# Mutating a minibinder against RadC

The target was the DNA repair protein RadC from Aeromonas, possibly a single domain of it: MSVFSQDELDVIREAHNIIALKFQRGESFNNSQLVSDYLITQLAFEEQEVFRVMLLDIQHRLICDVELARGTINTASVSPRDVAKAALAHNAAAVILAHNHPSGLPIPSATDKQFTAAVVSALQLFEVRTLDHLIVGGTVTYSFADCGDL

The starting binder had 64 residues: MSERREYRRQAYEIVEEIKKEIAEIRKSEDSGGSPFDDDREYDRFIARLERLIKEIIEIAKKLR

Computed backbone of the complex, before any changes:
């Protein structure tokens, strides 16, 4: 990001990693505000679209975050297969899908909705629940689950 | 122009505060102690980092 020096970005990245470790210590993602606040800290700085999957255990604790695509996000750059591979590789019981809109407008596109539906269908075959899909636009989020799109 | 310079200065100060918070934890770890024997102290530290990150996000928007 041109606003910050590389040294500044390194500090911010270290802070991101420390925040992520809190949830790997066994904090559960038990409400939508907690998920929103976490994802804002992780994605709001991204100047490209980035698609990530939060892989969760049965208690909704973070196993890890996986970045699956960066840049122009479409069916050529990320697929439901990629999400399923990540979920199975880490033995996830549930996932939360996330990406950002660098524009600051966290409104889902038709493509976002179609992709989310495909992921839900693919993961159901493996008994992996898709709990939500959040879109980060700066400090504002859109939750598919909260808005009835899931 | 002076407004932009002030926002840039605020961004620098917030990054320095993040560095200070991280450095204090690293110093405690280097001494062989645990800086977070109390889960509440750990949660407060994380909450401070989250707040600083959100503040710097808002300033970054103003610098665009």
């Amino acid at each position: 990001m041109s606003v910050f020096s590389q040294d500044e970005l390194d500090v911010i990245r270290e802070a991101h990693n420390i925040i992520a470790l809190k949830f790997q210590r066994g904090e559960s993602f038990n409400n939508s505000q907690l998920v929103s606040d976490y994802l804002i800290t992780q994605l709001a700085f991204e100047e490209q679209e980035v698609f990530r999957v939060m892989l969760l255990d049965i208690q909704h604790r973070l196993i890890c975050d996986v970045e699956l695509a960066r840049g122009t996000i479409n069916t050529a750059s990320v697929s439901p297969r990629d999400v399923a591979k990540a979920a199975l590789a880490h033995n996830a019981a549930a996932v939360i899908l996330a990406h950002n809109h660098p524009s600051g407008l966290p409104i889902p596109s038709a493509t976002d909705k179609q992709f989310t539906a495909a992921v839900v269908s693919a993961l159901q075959l493996f008994e992996v629940r898709t709990l939500d899909h959040l879109i980060v636009g700066g400090t504002v989020t859109y939750s598919f689950a909260d808005c009835g799109d899931l | 122009m002076s407004e932009r310079r002030e926002y840039r200065r605020q961004a620098y100060e917030i990054v320095e505060e993040i560095k200070k918070e991280i450095a204090e934890i690293r110093k405690s770890e280097d001494s062989g102690g645990s800086p977070f024997d109390d889960d509440r102290e750990y949660d407060r530290f994380i909450a401070r980092l989250e707040r600083l990150i959100k503040e710097i996000i808002e300033i970054a928007k103003k610098l665009r």

Two binder helices lay against a largely helical site. Helix 1 covered target V11 and formed salt bridges with E8 and E14, while helix 2 ran from target K22 past I19 and T41 to F45 and F4.

All structures and binding effects here were computed, and none was measured. Each step mutated the baseline, the best binder so far, and was kept only if it improved on it.

## Step 1: R8H/Y42D/I46W

Binder R8 paired with target E8, Y42 hydrogen-bonded to the K22 backbone, and I46 touched I18, I19 and K22. Predicted binding was weaker. Both polar links vanished and W46 missed target I19; any of these losses could have contributed.

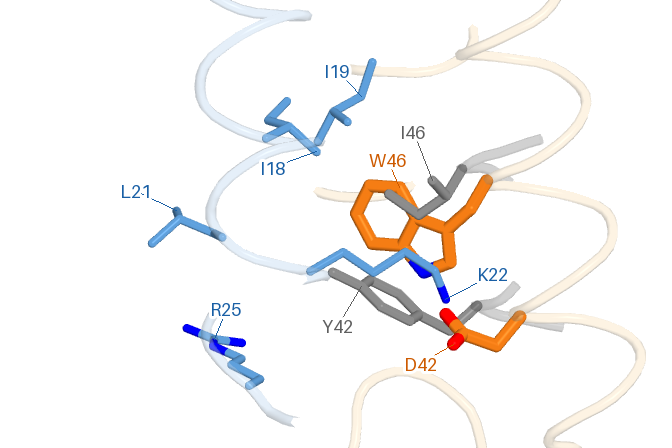
I46W and Y42D near target I18, I19 and K22, with old side chains gray, new ones orange and target residues blue. Each close-up shows one of several predicted models, with close polar atoms joined by dashes; the text follows the consensus of the predictions, so the two can differ.

## Step 2: V15R/K54R/A60W

Binder V15 rested on target E8 and V11, K54 paired with D37, and A60 touched F4. The mutant was predicted to bind more weakly. Those contacts survived and W60 added target V3 and F45, so the contacts do not explain the decline.

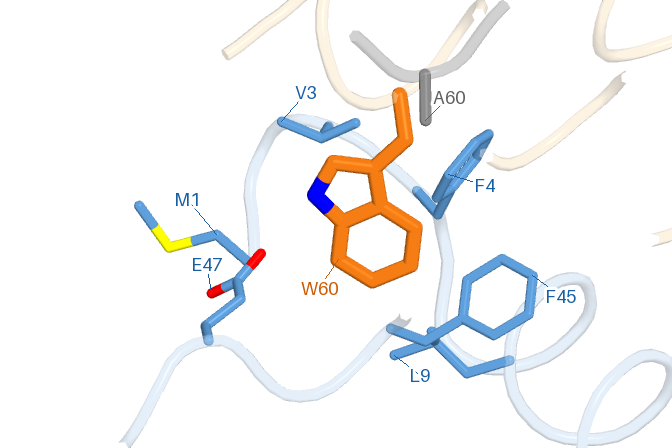
A60W near target V3, F4 and F45.

## Step 3: I46V/E50L/I56L

Binder I46 lay against target I18, I19 and K22, E50 against I19 and T41, and I56 against F4 and F45. Predicted binding strengthened, making this the baseline. V46 gave up target I18, L50 moved to D37, and L56 added I12. Removing a charge beside greasy I19 may have helped, as may the wider reach of L56.

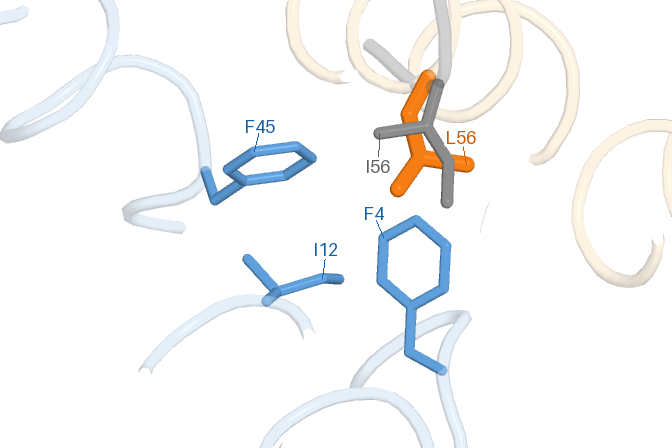
I56L with target F4, I12 and F45.

## Step 4: L50F

Binder L50 touched target D37. With phenylalanine, predicted binding was about the same, and the baseline stayed. The ring added target I19 and T41, but binder K54 lost its contact with T139, perhaps offsetting the gain.

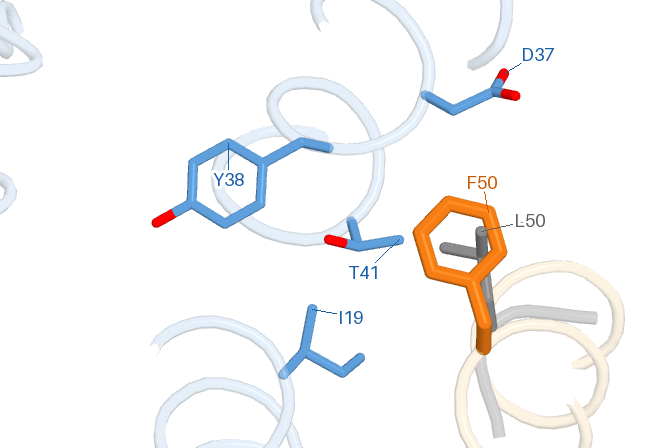
L50F among target I19, D37, Y38 and T41.

## Step 5: L49Q/K54M/I57A

Binder L49 touched target I18 and I19, K54 paired with D37 and touched T139, and I57 met A44, F45, G138 and T139. Stronger predicted binding made this the next baseline. Q49 only grazed the target, M54 traded the salt bridge for packing on I40 and T41, and A57 kept just F45. Elsewhere, binder I53 reached target I12, A60 reached F45, and R64 hydrogen-bonded to the A44 backbone. Less bulk at 57 may have let the helix settle, though no mutation was tested alone.

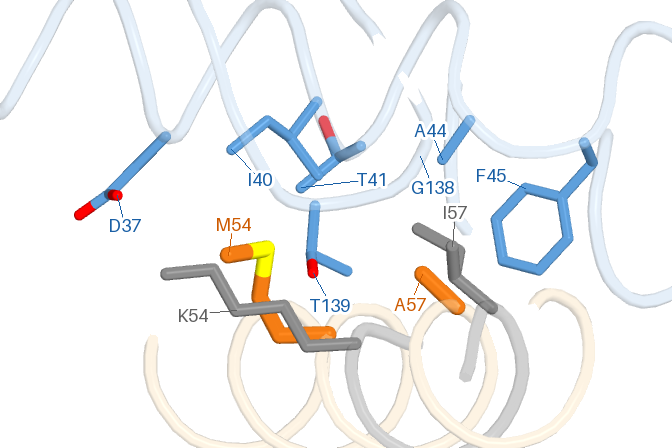
I57A and K54M near target D37, I40, T41 and F45.

## Step 6: I18L/D43Y/A60V

Binder I18 touched target V11, D43 now paired with K22, and A60 sat against F4 and F45. Predicted binding fell sharply. The complex could not be modelled reliably, so a lost salt bridge or crowding at 60 remained guesses.

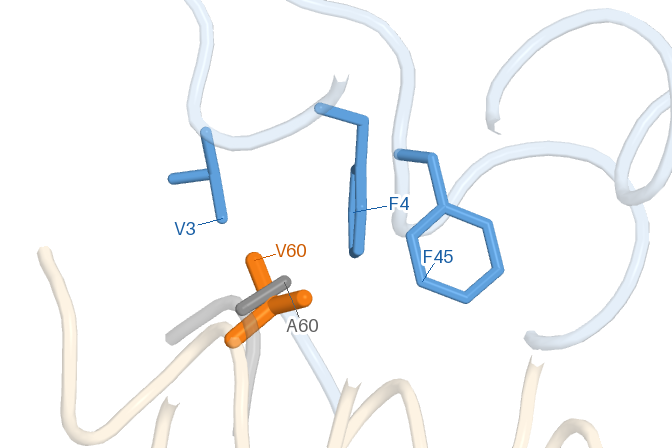
A60V beside target V3, F4 and F45.

## Step 7: I18Q/I53V/E58I

Binder I18 met target V11, I53 contacted I12, A15, T41 and F45, and E58 hydrogen-bonded to T139. The result was weaker predicted binding. Q18 and I58 merely brushed the target, and V53 exchanged I12 and A15 for I19. Thinner packing and the missing hydrogen bond were plausible causes.

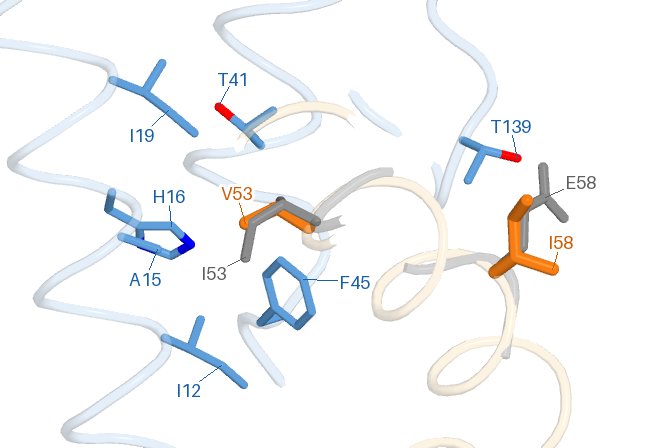
I53V and E58I with target I12, A15, T41, F45 and T139.

## Step 8: L50F

In the current baseline, binder L50 only skimmed target I19 and T41. Predicted binding grew stronger, and F50 was carried forward. The ring contacted target I19, F23, D37, Y38 and T41, including two aromatic partners it had missed in step 4. The mutations from step 5 had probably repositioned it, showing why a neutral mutation can merit another try in a new background.

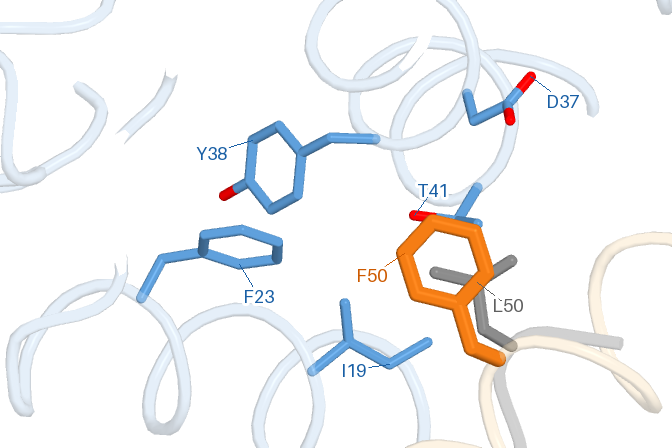
L50F among target I19, F23, D37, Y38 and T41.

## Step 9: A11L/A57S/L63F

Binder A11 grazed target F4, A57 touched F45, and L63 touched V3. Predicted binding was much weaker. Each replacement met the same partner, but binder I53 lost target I12 and I19, and M54 lost D37. Added bulk may have displaced the central packing.

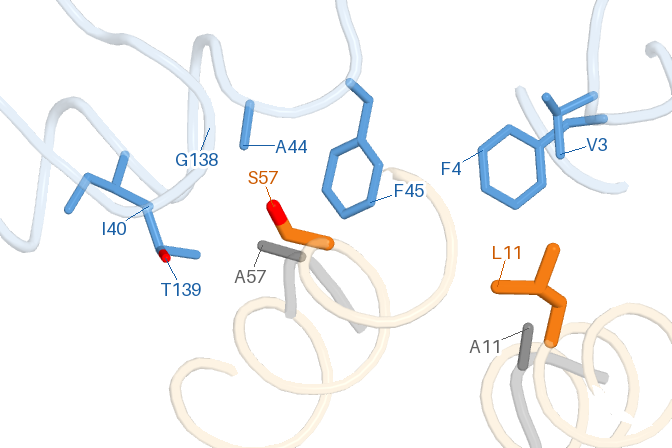
A57S and A11L near target F4 and F45.

## Step 10: K19Q/D43V/L63V

Binder K19 lay on target V11, D43 paired with K22, and L63 touched V3. A large drop in predicted binding followed. No trustworthy pose emerged. As in step 6, the D43 charge was gone, but its role was not isolated.

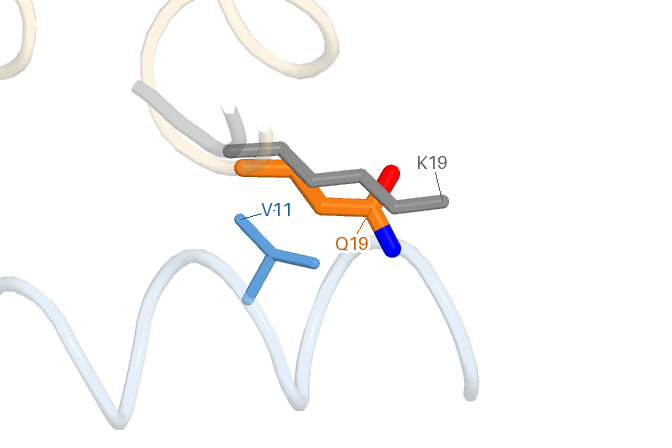
K19Q beside target V11.

## Step 11: Y12W/I22K/F50Q

Binder Y12 grazed target E8, I22 touched E14 and I18, and F50 sat between I19, F23 and Y38. Predicted binding became far weaker. The new lysine paired with target E14, but Q50 kept only I19 and binder D43 lost its salt bridge. The new ion pair probably could not repay the lost aromatic packing.

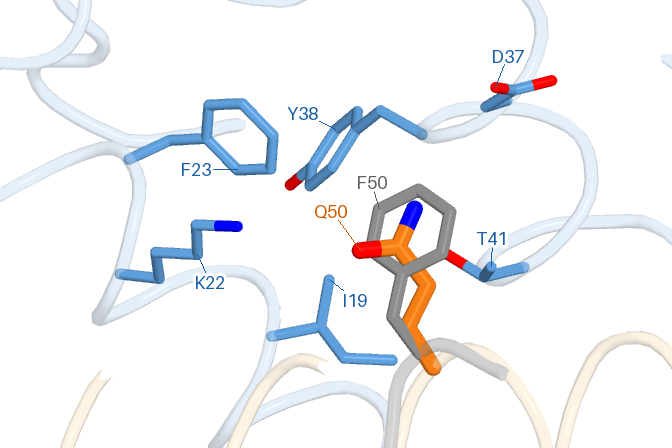
F50Q among target I19, F23, Y38 and T41.

## Step 12: R8W/E58D/K61R

Binder R8 paired with target E8, E58 hydrogen-bonded to T139, and K61 skimmed T139 and V140. This combination weakened predicted binding. W8 found no lasting partner, while D58 and R61 only brushed target T139. Aspartate kept the charge but was perhaps too short for the hydrogen bond.

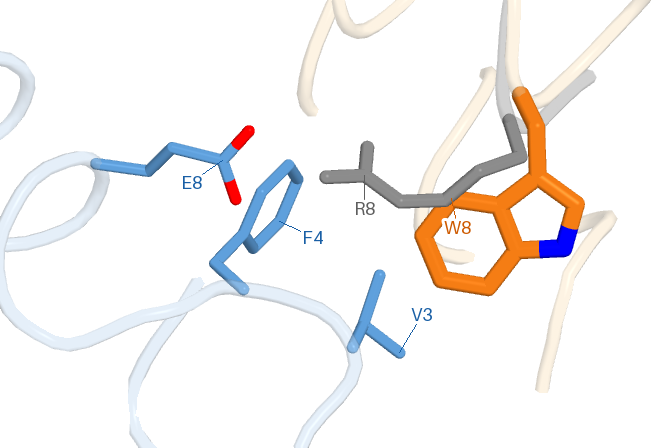
R8W near target V3, F4 and E8.

## Step 13: K19F

Binder K19 rested on target V11. This single mutation made predicted binding much weaker. F19 still touched target V11, and binder I53 lost target I19, too small a change to explain the result well.

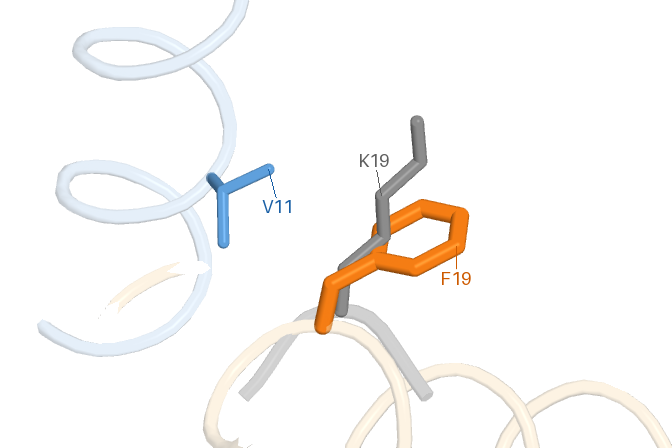
K19F beside target V11.

## Step 14: V46L

Binder V46 touched target K22. Predicted binding was far weaker with leucine. L46 gained target I19, but binder F50 lost Y38 and I53 lost I12 and A15. The longer side chain may have nudged helix 2 away from more valuable contacts.

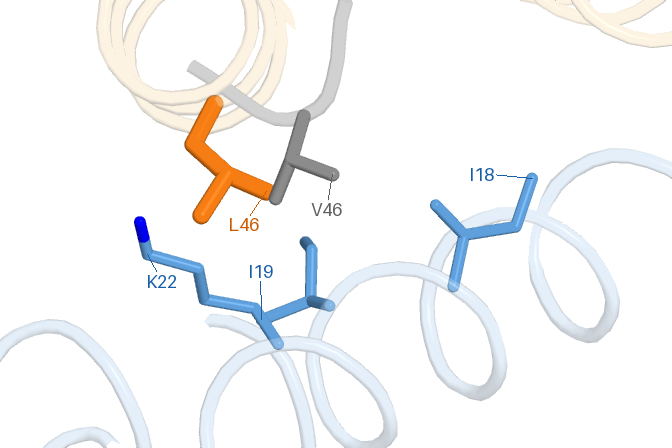
V46L near target I18, I19 and K22.

## Step 15: Q49F/A57E/A60W

Binder Q49 skimmed target I18 and I19, A57 touched F45, and A60 touched F4 and F45. Predicted binding declined steeply. The pose shifted: F49 met target A15, I19 and T41, E57 moved to G138 and T139, and W60 touched V3 and hydrogen-bonded to E47. Binder F50 lost target I19 and F23, suggesting that the larger residues found partners at the expense of the original fit.

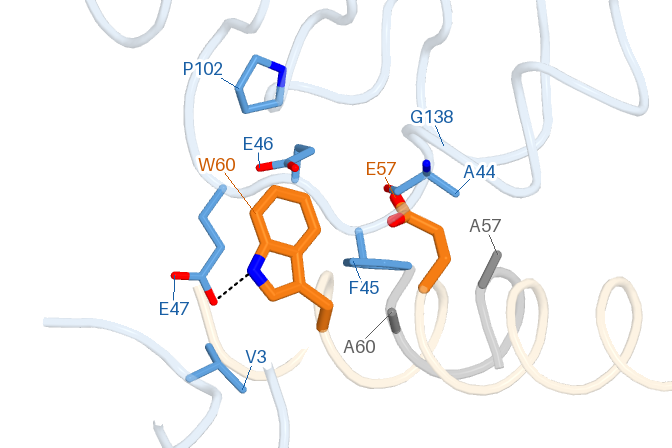
A60W and A57E near target V3, F45, E47 and G138.

## Step 16: A11E/Y42D/F50W

Binder A11 grazed target F4, Y42 lay on R25, and F50 occupied its pocket by F23 and Y38. Much weaker binding was predicted. W50 kept the same partners, but D42 left target R25, the new E11 approached the like charge of target E8, and binder I53 and M54 lost contacts. Repulsion or the larger ring could have been responsible.

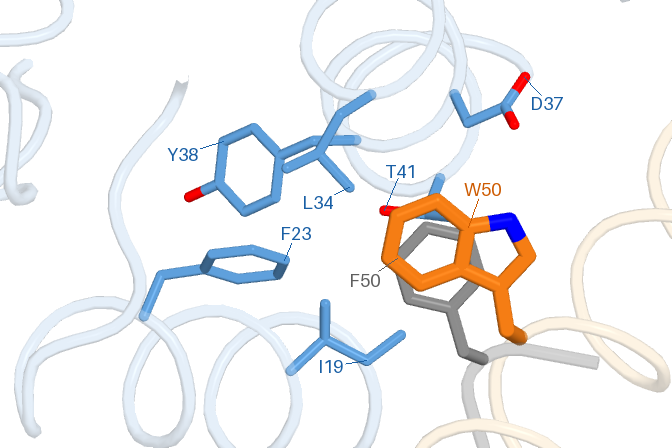
F50W among target I19, F23, D37, Y38 and T41.

## Step 17: R8Q/V15S/V46A

Binder R8 paired with target E8, V15 touched E8 and V11, and V46 touched K22. Predicted binding weakened greatly. A46 retained target K22, but Q8 made no stable contact, S15 lost V11, and binder L56 and A60 lost F4 and F45, respectively. These losses apparently outweighed new links to target R25 and F4.

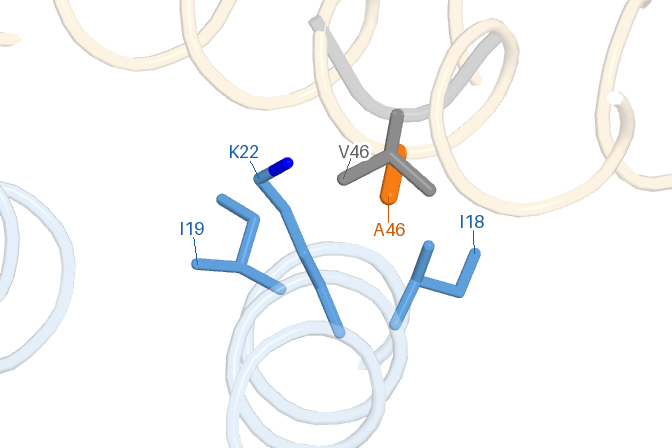
V46A near target I18, I19 and K22.

## Step 18: R8D/V46D/F50Y

Binder R8 paired with target E8, V46 touched K22, and F50 lay in its pocket. Predicted binding was far weaker, with no dependable model of the complex. Repulsion between binder D8 and target E8, or polar groups in greasy surroundings, were possible but unverified causes.

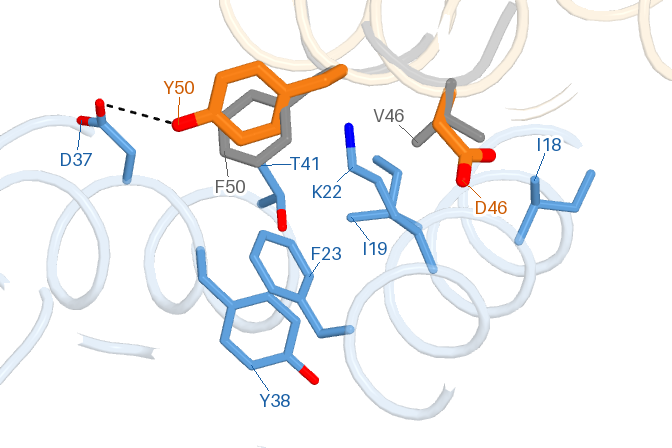
F50Y and V46D near target I19, K22, F23 and Y38.

## The resulting design

The best binder came from step 8 and carried I46V/L49Q/E50F/K54M/I56L/I57A. Its interface was modelled with confidence, and its predicted binding was far stronger than at the start.

Its sequence was: MSERREYRRQAYEIVEEIKKEIAEIRKSEDSGGSPFDDDREYDRFVARQFRLIMELAEIAKKLR

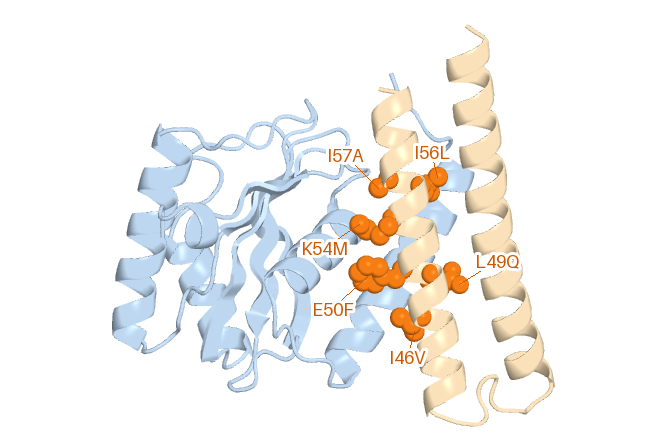
The whole final complex, with the target pale blue, the binder pale orange and side chains that differ from the start as orange spheres.

## What the predictions favor against RadC

The predictions favored a closely fitted, nonpolar face on helix 2. Binder F50 belonged between target I19, F23 and Y38, with I53 spanning I12, A15, I19, T41 and F45, M54 on I40 and T41, and L56 against F4, I12 and F45. Small residues accompanied that fit: valine at binder 46 and alanine at 57 and 60.

Around this core, the preferred design kept binder V15, I18 and K19 on target V11 and I22 on target I18. It also kept salt bridges from binder R8, R26 and D43 to target E8, E14 and K22, and hydrogen bonds from binder E58 and R64 to target T139 and the A44 backbone.

Single mutations gave the firmest evidence, favoring F50 in the right background and arguing against V46L and K19F. Combined mutations more tentatively warned against enlarging binder 57 or 60, replacing F50, or removing the R8 and D43 charges. Extra contacts were a poor guide, especially when they cost binder F50 or I53 their packing.